# Mutating a nanobody against the type VII secretion protein YukD

The starting design is a 125-residue nanobody directed at YukD, a type VII secretion system (Wss) protein from Lewinellaceae. All structures and binding outcomes here come from computational prediction rather than measurement.

Target sequence: MSDFLNIVVRVMPGGEQLDVELPRFSTGQEILEGLLSENVAPRQTQQGEPLFYELISKTGNVRIEDHKTLHDLGIHDGETILLVPDLVAGSRIDR

Starting nanobody, numbered sequentially along the chain: QVQLVESGGGSVQAGGSLRLSCAASGYTSSLKAMGWFRQAPGKEREGVAALLIEYGIKYYADSVKGRFTVSLDNAKNTVYLQMNSLKPEDTALYYCAAARGTANIWSDPSYVDYWGQGTQVTVSA

Predicted starting complex, target first:
Amino acid sequence: MSDFLNIVVRVMPGGEQLDVELPRFSTGQEILEGLLSENVAPRQTQQGEPLFYELISKTGNVRIEDHKTLHDLGIHDGETILLVPDLVAGSRIDR
Amino acid sequence: QVQLVESGGGSVQAGGSLRLSCAASGYTSSLKAMGWFRQAPGKEREGVAALLIEYGIKYYADSVKGRFTVSLDNAKNTVYLQMNSLKPEDTALYYCAAARGTANIWSDPSYVDYWGQGTQVTVSA
Repeated sequence: MSDFLNIVVRVMPGGEQLDVELPRFSTGQEILEGLLSENVAPRQTQQGEPLFYELISKTGNVRIEDHKTLHDLGIHDGETILLVPDLVAGSRIDR
Repeated sequence: QVQLVESGGGSVQAGGSLRLSCAASGYTSSLKAMGWFRQAPGKEREGVAALLIEYGIKYYADSVKGRFTVSLDNAKNTVYLQMNSLKPEDTALYYCAAARGTANIWSDPSYVDYWGQGTQVTVSA
């Protein structure tokens, strides 16, 4: 079993695809932080409002939770994961 | 200051394999990303593969998807590029690249802080 999964990340809404390998035991938070550190998606709307993102397994139609690993969620090699803007996640900063 | 030294280039027939190595020395604790670019005669330098050191995420160009694998040996500060199923269009001068940030390194050479001298890969039909 490889420590890495071959994943296609699709950046929504534009649909741009990234060919990546993601560590099997990284959490959703670590993956999201790493992808966004590469500036693959805007962090603000045209009006300057913050944009936050979530990762969604296309095959399983399941959110990749911040504290769960790809292994925990049973993500398979070759899957597509969507990087989707989520303005609701921005309101959670108040927690 | 970081120095990058590539090795492993050479000539191979189509369908063959090569493994490139890039040893980093100096202030390597400052590095956040390492990877490979290539430049064929008459073309712009293009990203091939990169690895984000902290996150472990690896990025690949569409043209090398499924054929090339980037990896890092942290103990040796050495990044590798395993190149399988080589094609004549892979012929290029391959450069090791390293950056103190992660932004756009796999796609935009202007974000690279340190370059190696390059190693030639030639794939004959």

The binder's CDR2 lies across a strand and a helix of the target. Binder Lys58 and Tyr60 form backbone hydrogen bonds with strand residues Glu21 and Asp19, while binder Ile57 packs against target Leu22, Ile31, Gly34 and Leu35. CDR3 hydrogen-bonds to target Ser37, Glu38 and Asn39 at the end of the helix.

## 1. Tyr55Ala

Tyr55Ala in the binder's CDR2 is predicted to strongly disfavor binding. The tyrosine rests on target Glu33 and Gly34, and the variant has no reliable docked structure. Glycine leaves the helix surface exposed, and alanine is probably too small to cover it.

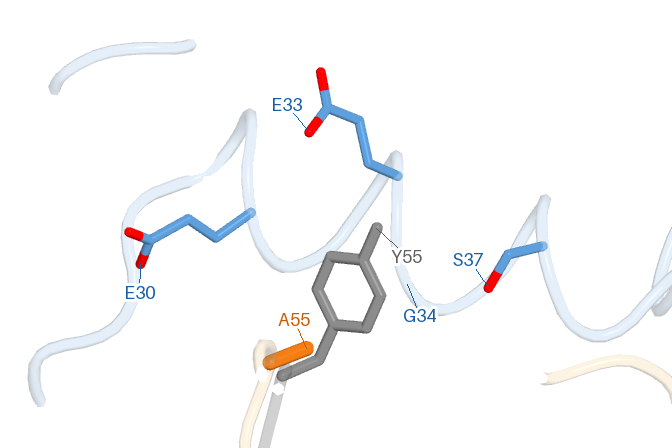
Tyr55Ala near target Glu33 and Gly34, with the old side chain gray, the new one orange and target residues blue. These views use one predicted model apiece and draw its polar contacts as dashes; the text goes by what most predictions agree on, which may be fewer bonds.

## 2. Tyr59Asn

The Tyr59Asn variant is predicted to perform far worse than the running best. This CDR2 tyrosine packs against target Val20, Leu35 and Glu38; with asparagine, the binder's placement becomes uncertain. A short polar side chain seems ill suited to this largely nonpolar patch.

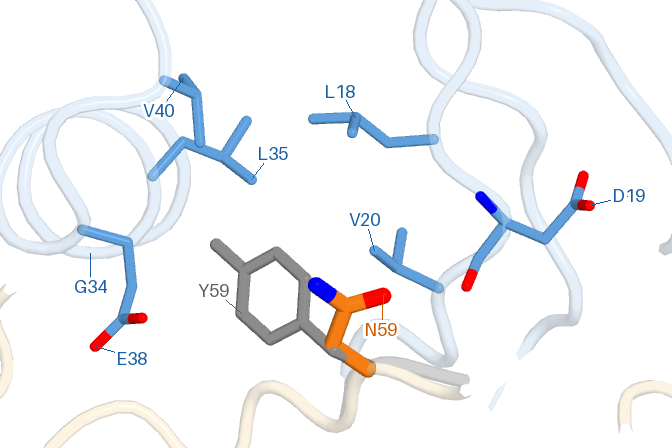
Tyr59Asn near target Val20, Leu35 and Glu38.

## 3. Tyr59Glu

The Tyr59Glu variant's modelled binding falls far below the running best. No dependable complex emerges. Glutamate removes the same ring and would put a negative charge beside target Glu38, both plausible penalties.

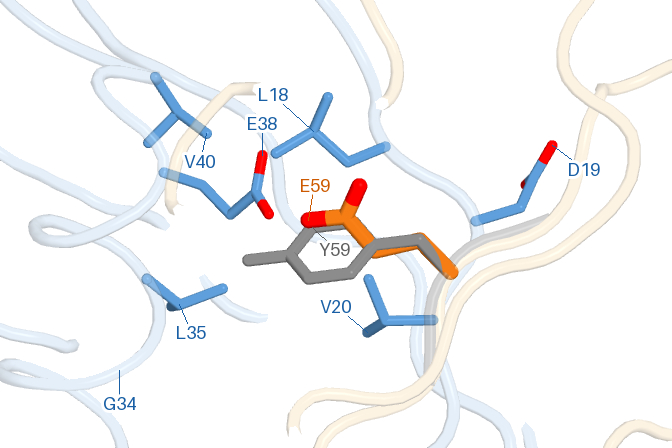
Tyr59Glu, laid onto the earlier design's pose, near target Val20, Leu35 and Glu38.

## 4. Tyr59His and Ala103Leu

The complex bearing Tyr59His and Ala103Leu is predicted to be looser than the running best. Histidine keeps target Val20 and gains Leu18, but gives up Leu35 and Glu38. Binder Trp106 also loses its packing on Leu18. CDR3 position 103 only grazes the target with either residue. Poorer packing at 59 is a plausible cause, though the two mutations cannot be separated.

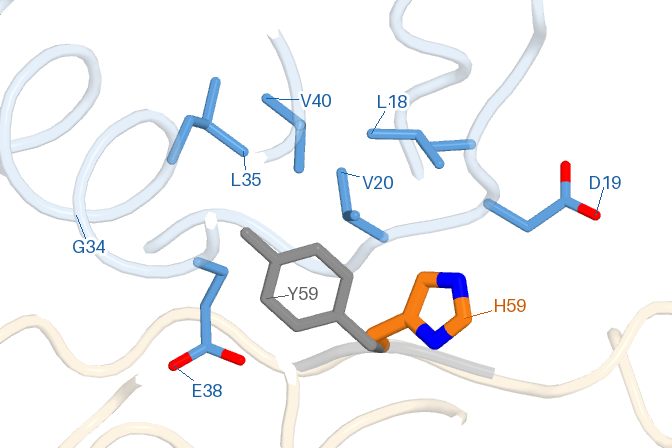
Tyr59His near target Leu18, Val20, Leu35 and Glu38.

## 5. Leu52Arg

With Leu52Arg, predicted affinity is severely compromised. The CDR2 leucine sits against target Gly34 and Glu38, and the variant cannot be placed with confidence. Arginine might in principle pair with Glu38, but the site appears to prefer a compact nonpolar group.

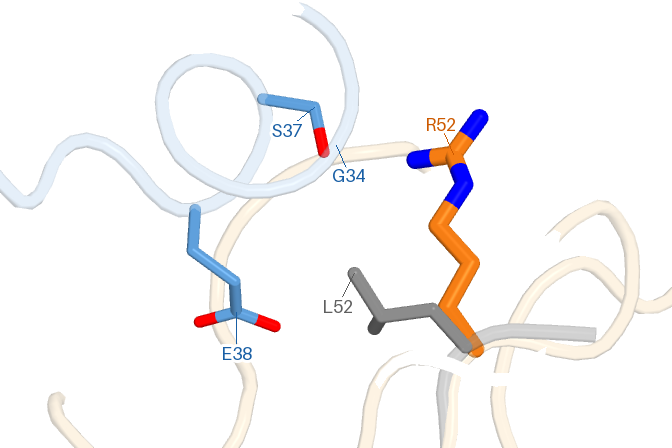
Leu52Arg, laid onto the earlier design's pose, near target Gly34, Ser37 and Glu38.

## 6. Tyr55Trp and Asn104Pro

Together, Tyr55Trp and Asn104Pro strongly disfavor binding in the prediction. No trustworthy pose remains. Tryptophan enlarges the ring over target Gly34, while proline replaces a CDR3 residue that hydrogen-bonds to target Glu38 through its backbone and also to Asn39. Proline lacks a backbone NH and restricts loop shape, but this round cannot assign the loss to either mutation.

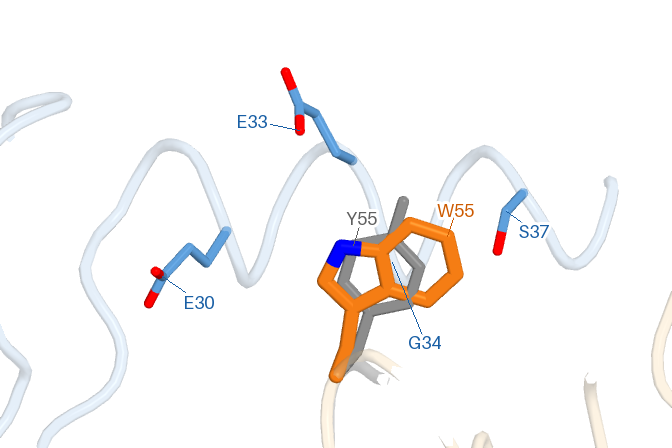
Tyr55Trp near target Glu30, Glu33, Gly34 and Ser37.

## 7. Tyr55His and Ala103Asp

The variant with Tyr55His and Ala103Asp is predicted to perform far worse than the running best. Its binding mode is unresolved. Histidine offers the helix a smaller, more polar ring, and aspartate would bring negative charge near target Glu38. Either could be responsible.

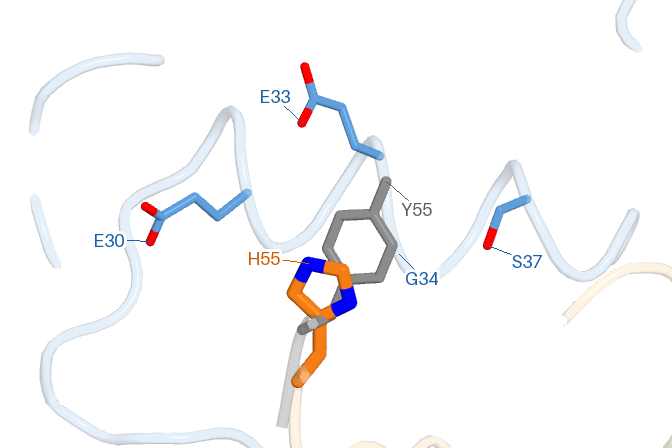
Tyr55His near target Glu33 and Gly34.

## 8. Asn104Tyr

In computed binding, Asn104Tyr underperforms the running best by a wide margin. The variant finds no convincing pose. A bulky ring may disturb the CDR3 segment that hydrogen-bonds to target Glu38 and Asn39.

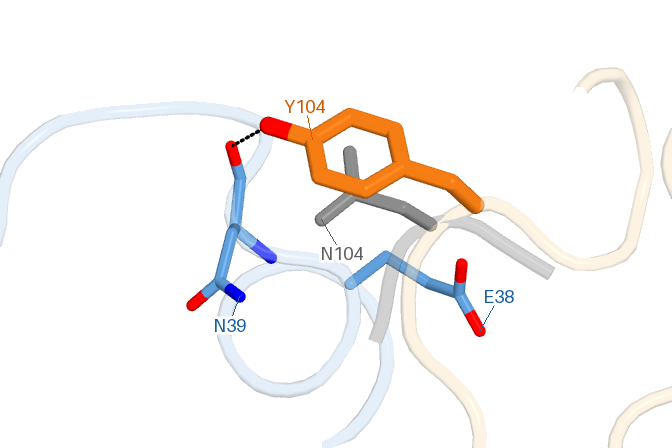
Asn104Tyr near target Glu38 and Asn39.

## 9. Gly56Trp

The complex bearing Gly56Trp is predicted to be tighter, and this variant becomes the running best. The CDR2 glycine only brushes target Phe4, Glu21 and Pro23, whereas tryptophan packs against Phe4. The gain probably comes from covering an aromatic surface that was left largely unused.

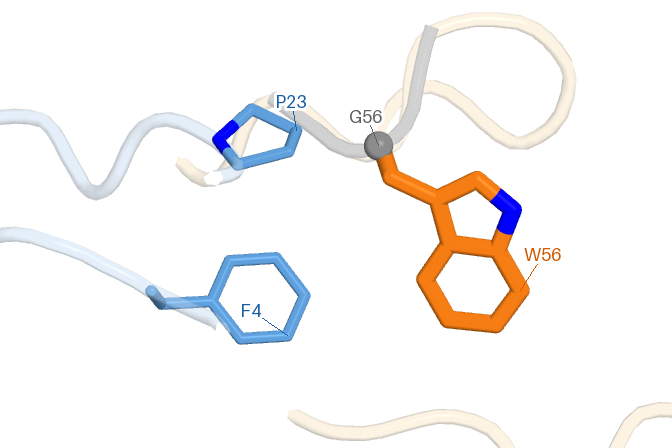
Gly56Trp near target Phe4 and Pro23.

## 10. Lys58Arg

Lys58Arg sharply compromises predicted affinity. Besides its backbone bond, the lysine packs on target Phe4 and Glu21 and forms a salt bridge with Glu21. Arginine keeps the charge, yet gives no reliable complex. The contacts do not explain so large a loss.

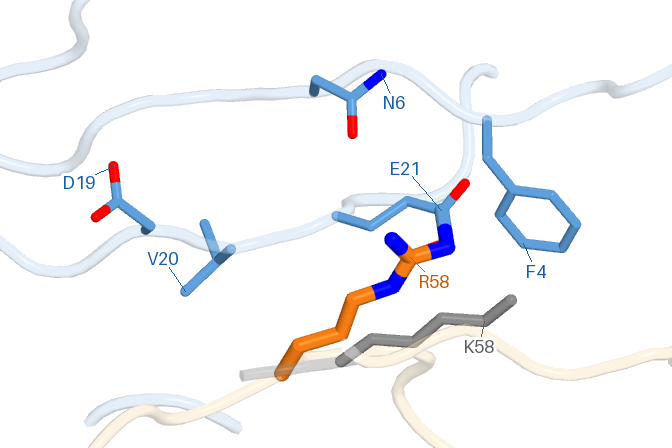
Lys58Arg near target Phe4, Asp19 and Glu21.

## 11. Trp106Arg

Trp106Arg in CDR3 is predicted to favor binding and is carried forward alongside Trp56. In the running best, Trp106 makes only marginal contact with target Glu38. Arginine packs against that glutamate and adds a salt bridge and a backbone hydrogen bond to it, while binder Tyr59 gains packing on target Val40. A long, positive side chain appears to suit this acidic site.

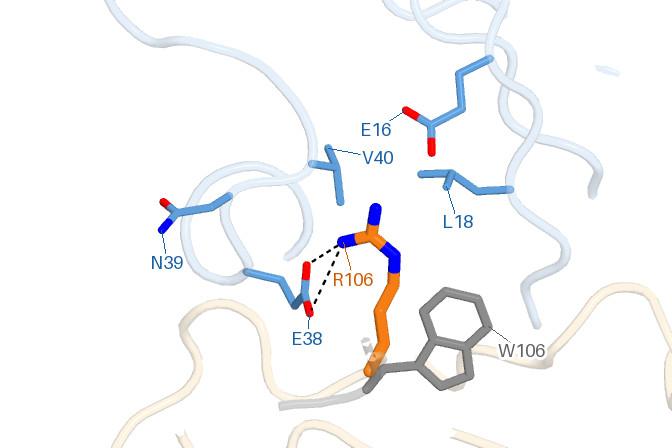
Trp106Arg near target Glu16, Leu18 and Glu38.

## 12. Trp56Arg and Tyr59Phe

The variant with Trp56Arg and Tyr59Phe is predicted to perform better than the running best, and both mutations are kept. Arg56 preserves the packing on target Phe4 and adds a salt bridge with Asp3. Phe59 retains the tyrosine's contacts with target Val20, Leu35, Glu38 and Val40, suggesting that the hydroxyl is dispensable. Neither mutation is tested alone, so the credit belongs to the pair.

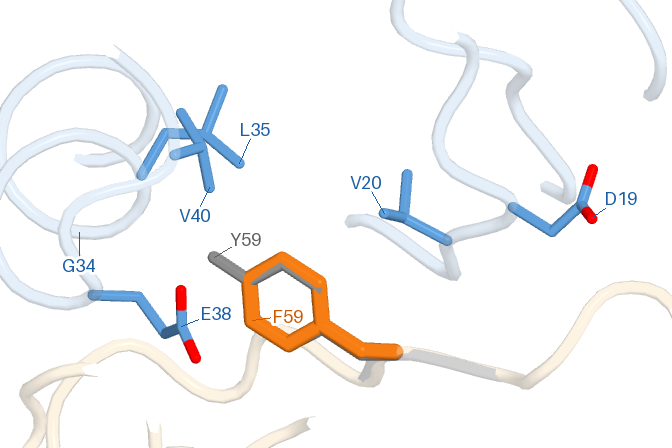
Tyr59Phe near target Val20, Leu35, Glu38 and Val40.

## 13. Arg106Gln

The Arg106Gln variant's modelled binding underperforms the running best. Arg106 now forms salt bridges with both target Glu16 and Glu38, whereas neutral glutamine scarcely reaches Glu38. Binder Phe59 also loses target Val40. This supports a role for charge and reach at 106.

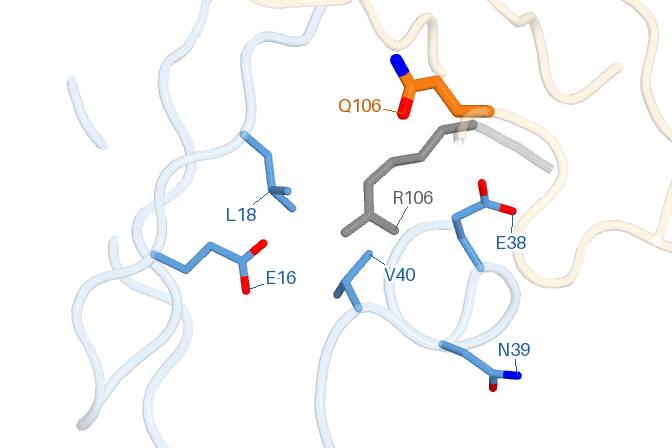
Arg106Gln near target Glu16, Glu38 and Val40.

## 14. Tyr55Trp

With Tyr55Trp alone, the predicted complex is about as tight as the running best, so tyrosine stays. Tryptophan keeps target Glu33 and Gly34, adds packing on Glu30 and Ser37, and hydrogen-bonds to the Glu30 backbone, all without evident benefit. This tolerance points toward Asn104Pro as the problem in round 6, although the background has since changed.

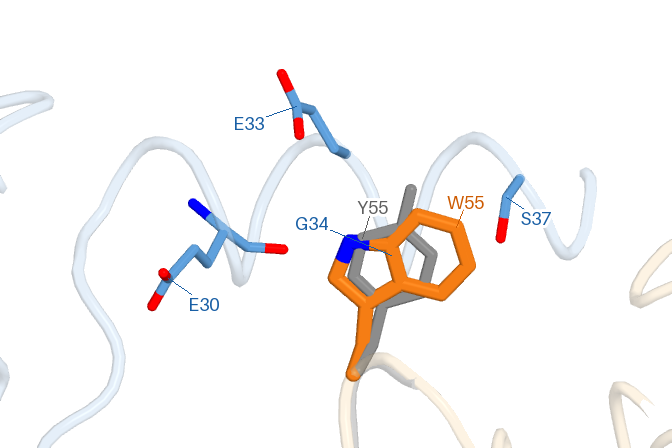
Tyr55Trp near target Glu30, Glu33, Gly34 and Ser37.

## 15. Tyr55Glu and Arg106Asn

Predicted affinity is compromised by Tyr55Glu with Arg106Asn. Glu55 keeps target Gly34 but loses Glu33, which carries the same charge. Asn106 retains the backbone hydrogen bond to target Glu38 but forfeits its packing and both salt bridges. Binder Asn104 trades a backbone bond to Glu38 for a hydrogen bond to Asn39. Both mutations may contribute.

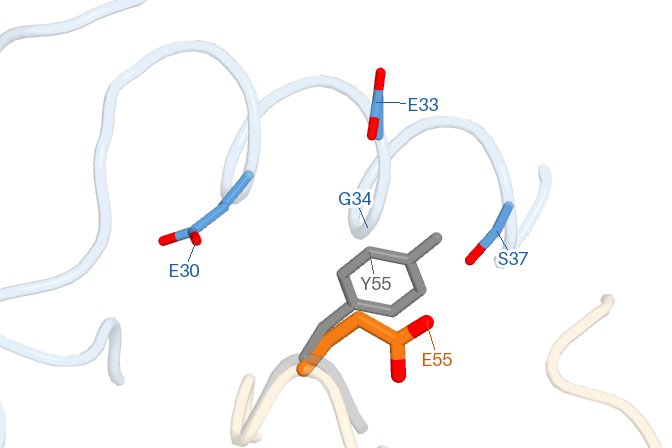
Tyr55Glu near target Glu33 and Gly34.

## 16. Lys58Arg

On the current background, Lys58Arg has a neutral predicted influence on binding, and lysine is retained. Arginine reproduces the packing on target Phe4 and Glu21, along with the backbone bond and salt bridge to Glu21. The contrast with round 10 suggests that this mutation's effect depends on the surrounding residues.

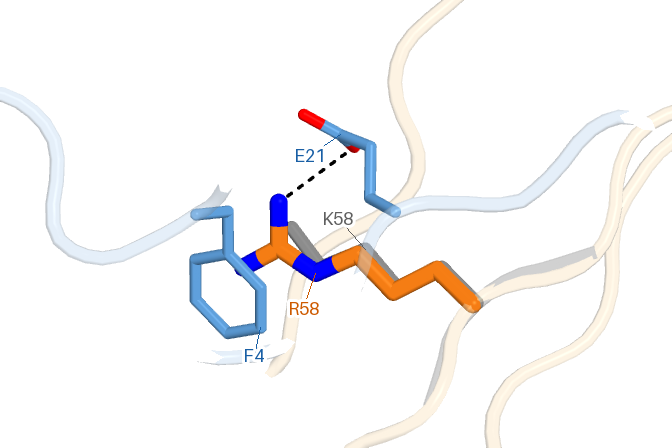
Lys58Arg near target Phe4 and Glu21.

## The final design and what the target favors

The overall best design comes from round 12 and differs from the start by Gly56Arg, Tyr59Phe and Trp106Arg. It is predicted to bind far better than the starting nanobody, with a confidently modelled interface.

Final sequence: QVQLVESGGGSVQAGGSLRLSCAASGYTSSLKAMGWFRQAPGKEREGVAALLIEYRIKFYADSVKGRFTVSLDNAKNTVYLQMNSLKPEDTALYYCAAARGTANIRSDPSYVDYWGQGTQVTVSA

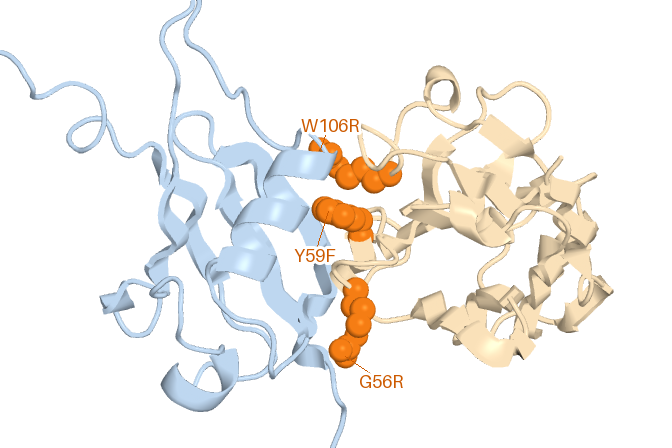
The final complex, with the target pale blue, the binder pale orange and side chains that differ from the start as orange spheres.

The predictions favor a nonpolar center on the binder: leucine at 52, a large aromatic ring at 55 over target Gly34, and phenylalanine or tyrosine at 59 against target Val20 and Leu35. Binder Ile57 and the backbone pairing through 58 and 60 persist in the final design, although Ile57 and Tyr60 are never varied.

Around this center, the predictions favor long side chains, most of them positive. Position 56 benefits from covering target Phe4, and arginine there also reaches Asp3. Lysine at 58 pairs with target Glu21, and arginine at 106 with Glu16 and Glu38.

The predictions argue against small or acidic residues at 55 and 59, arginine at 52, and shorter neutral residues in place of Arg106. They also favor keeping Asn104, within the CDR3 segment that hydrogen-bonds to the end of the target's helix, over tyrosine and probably proline.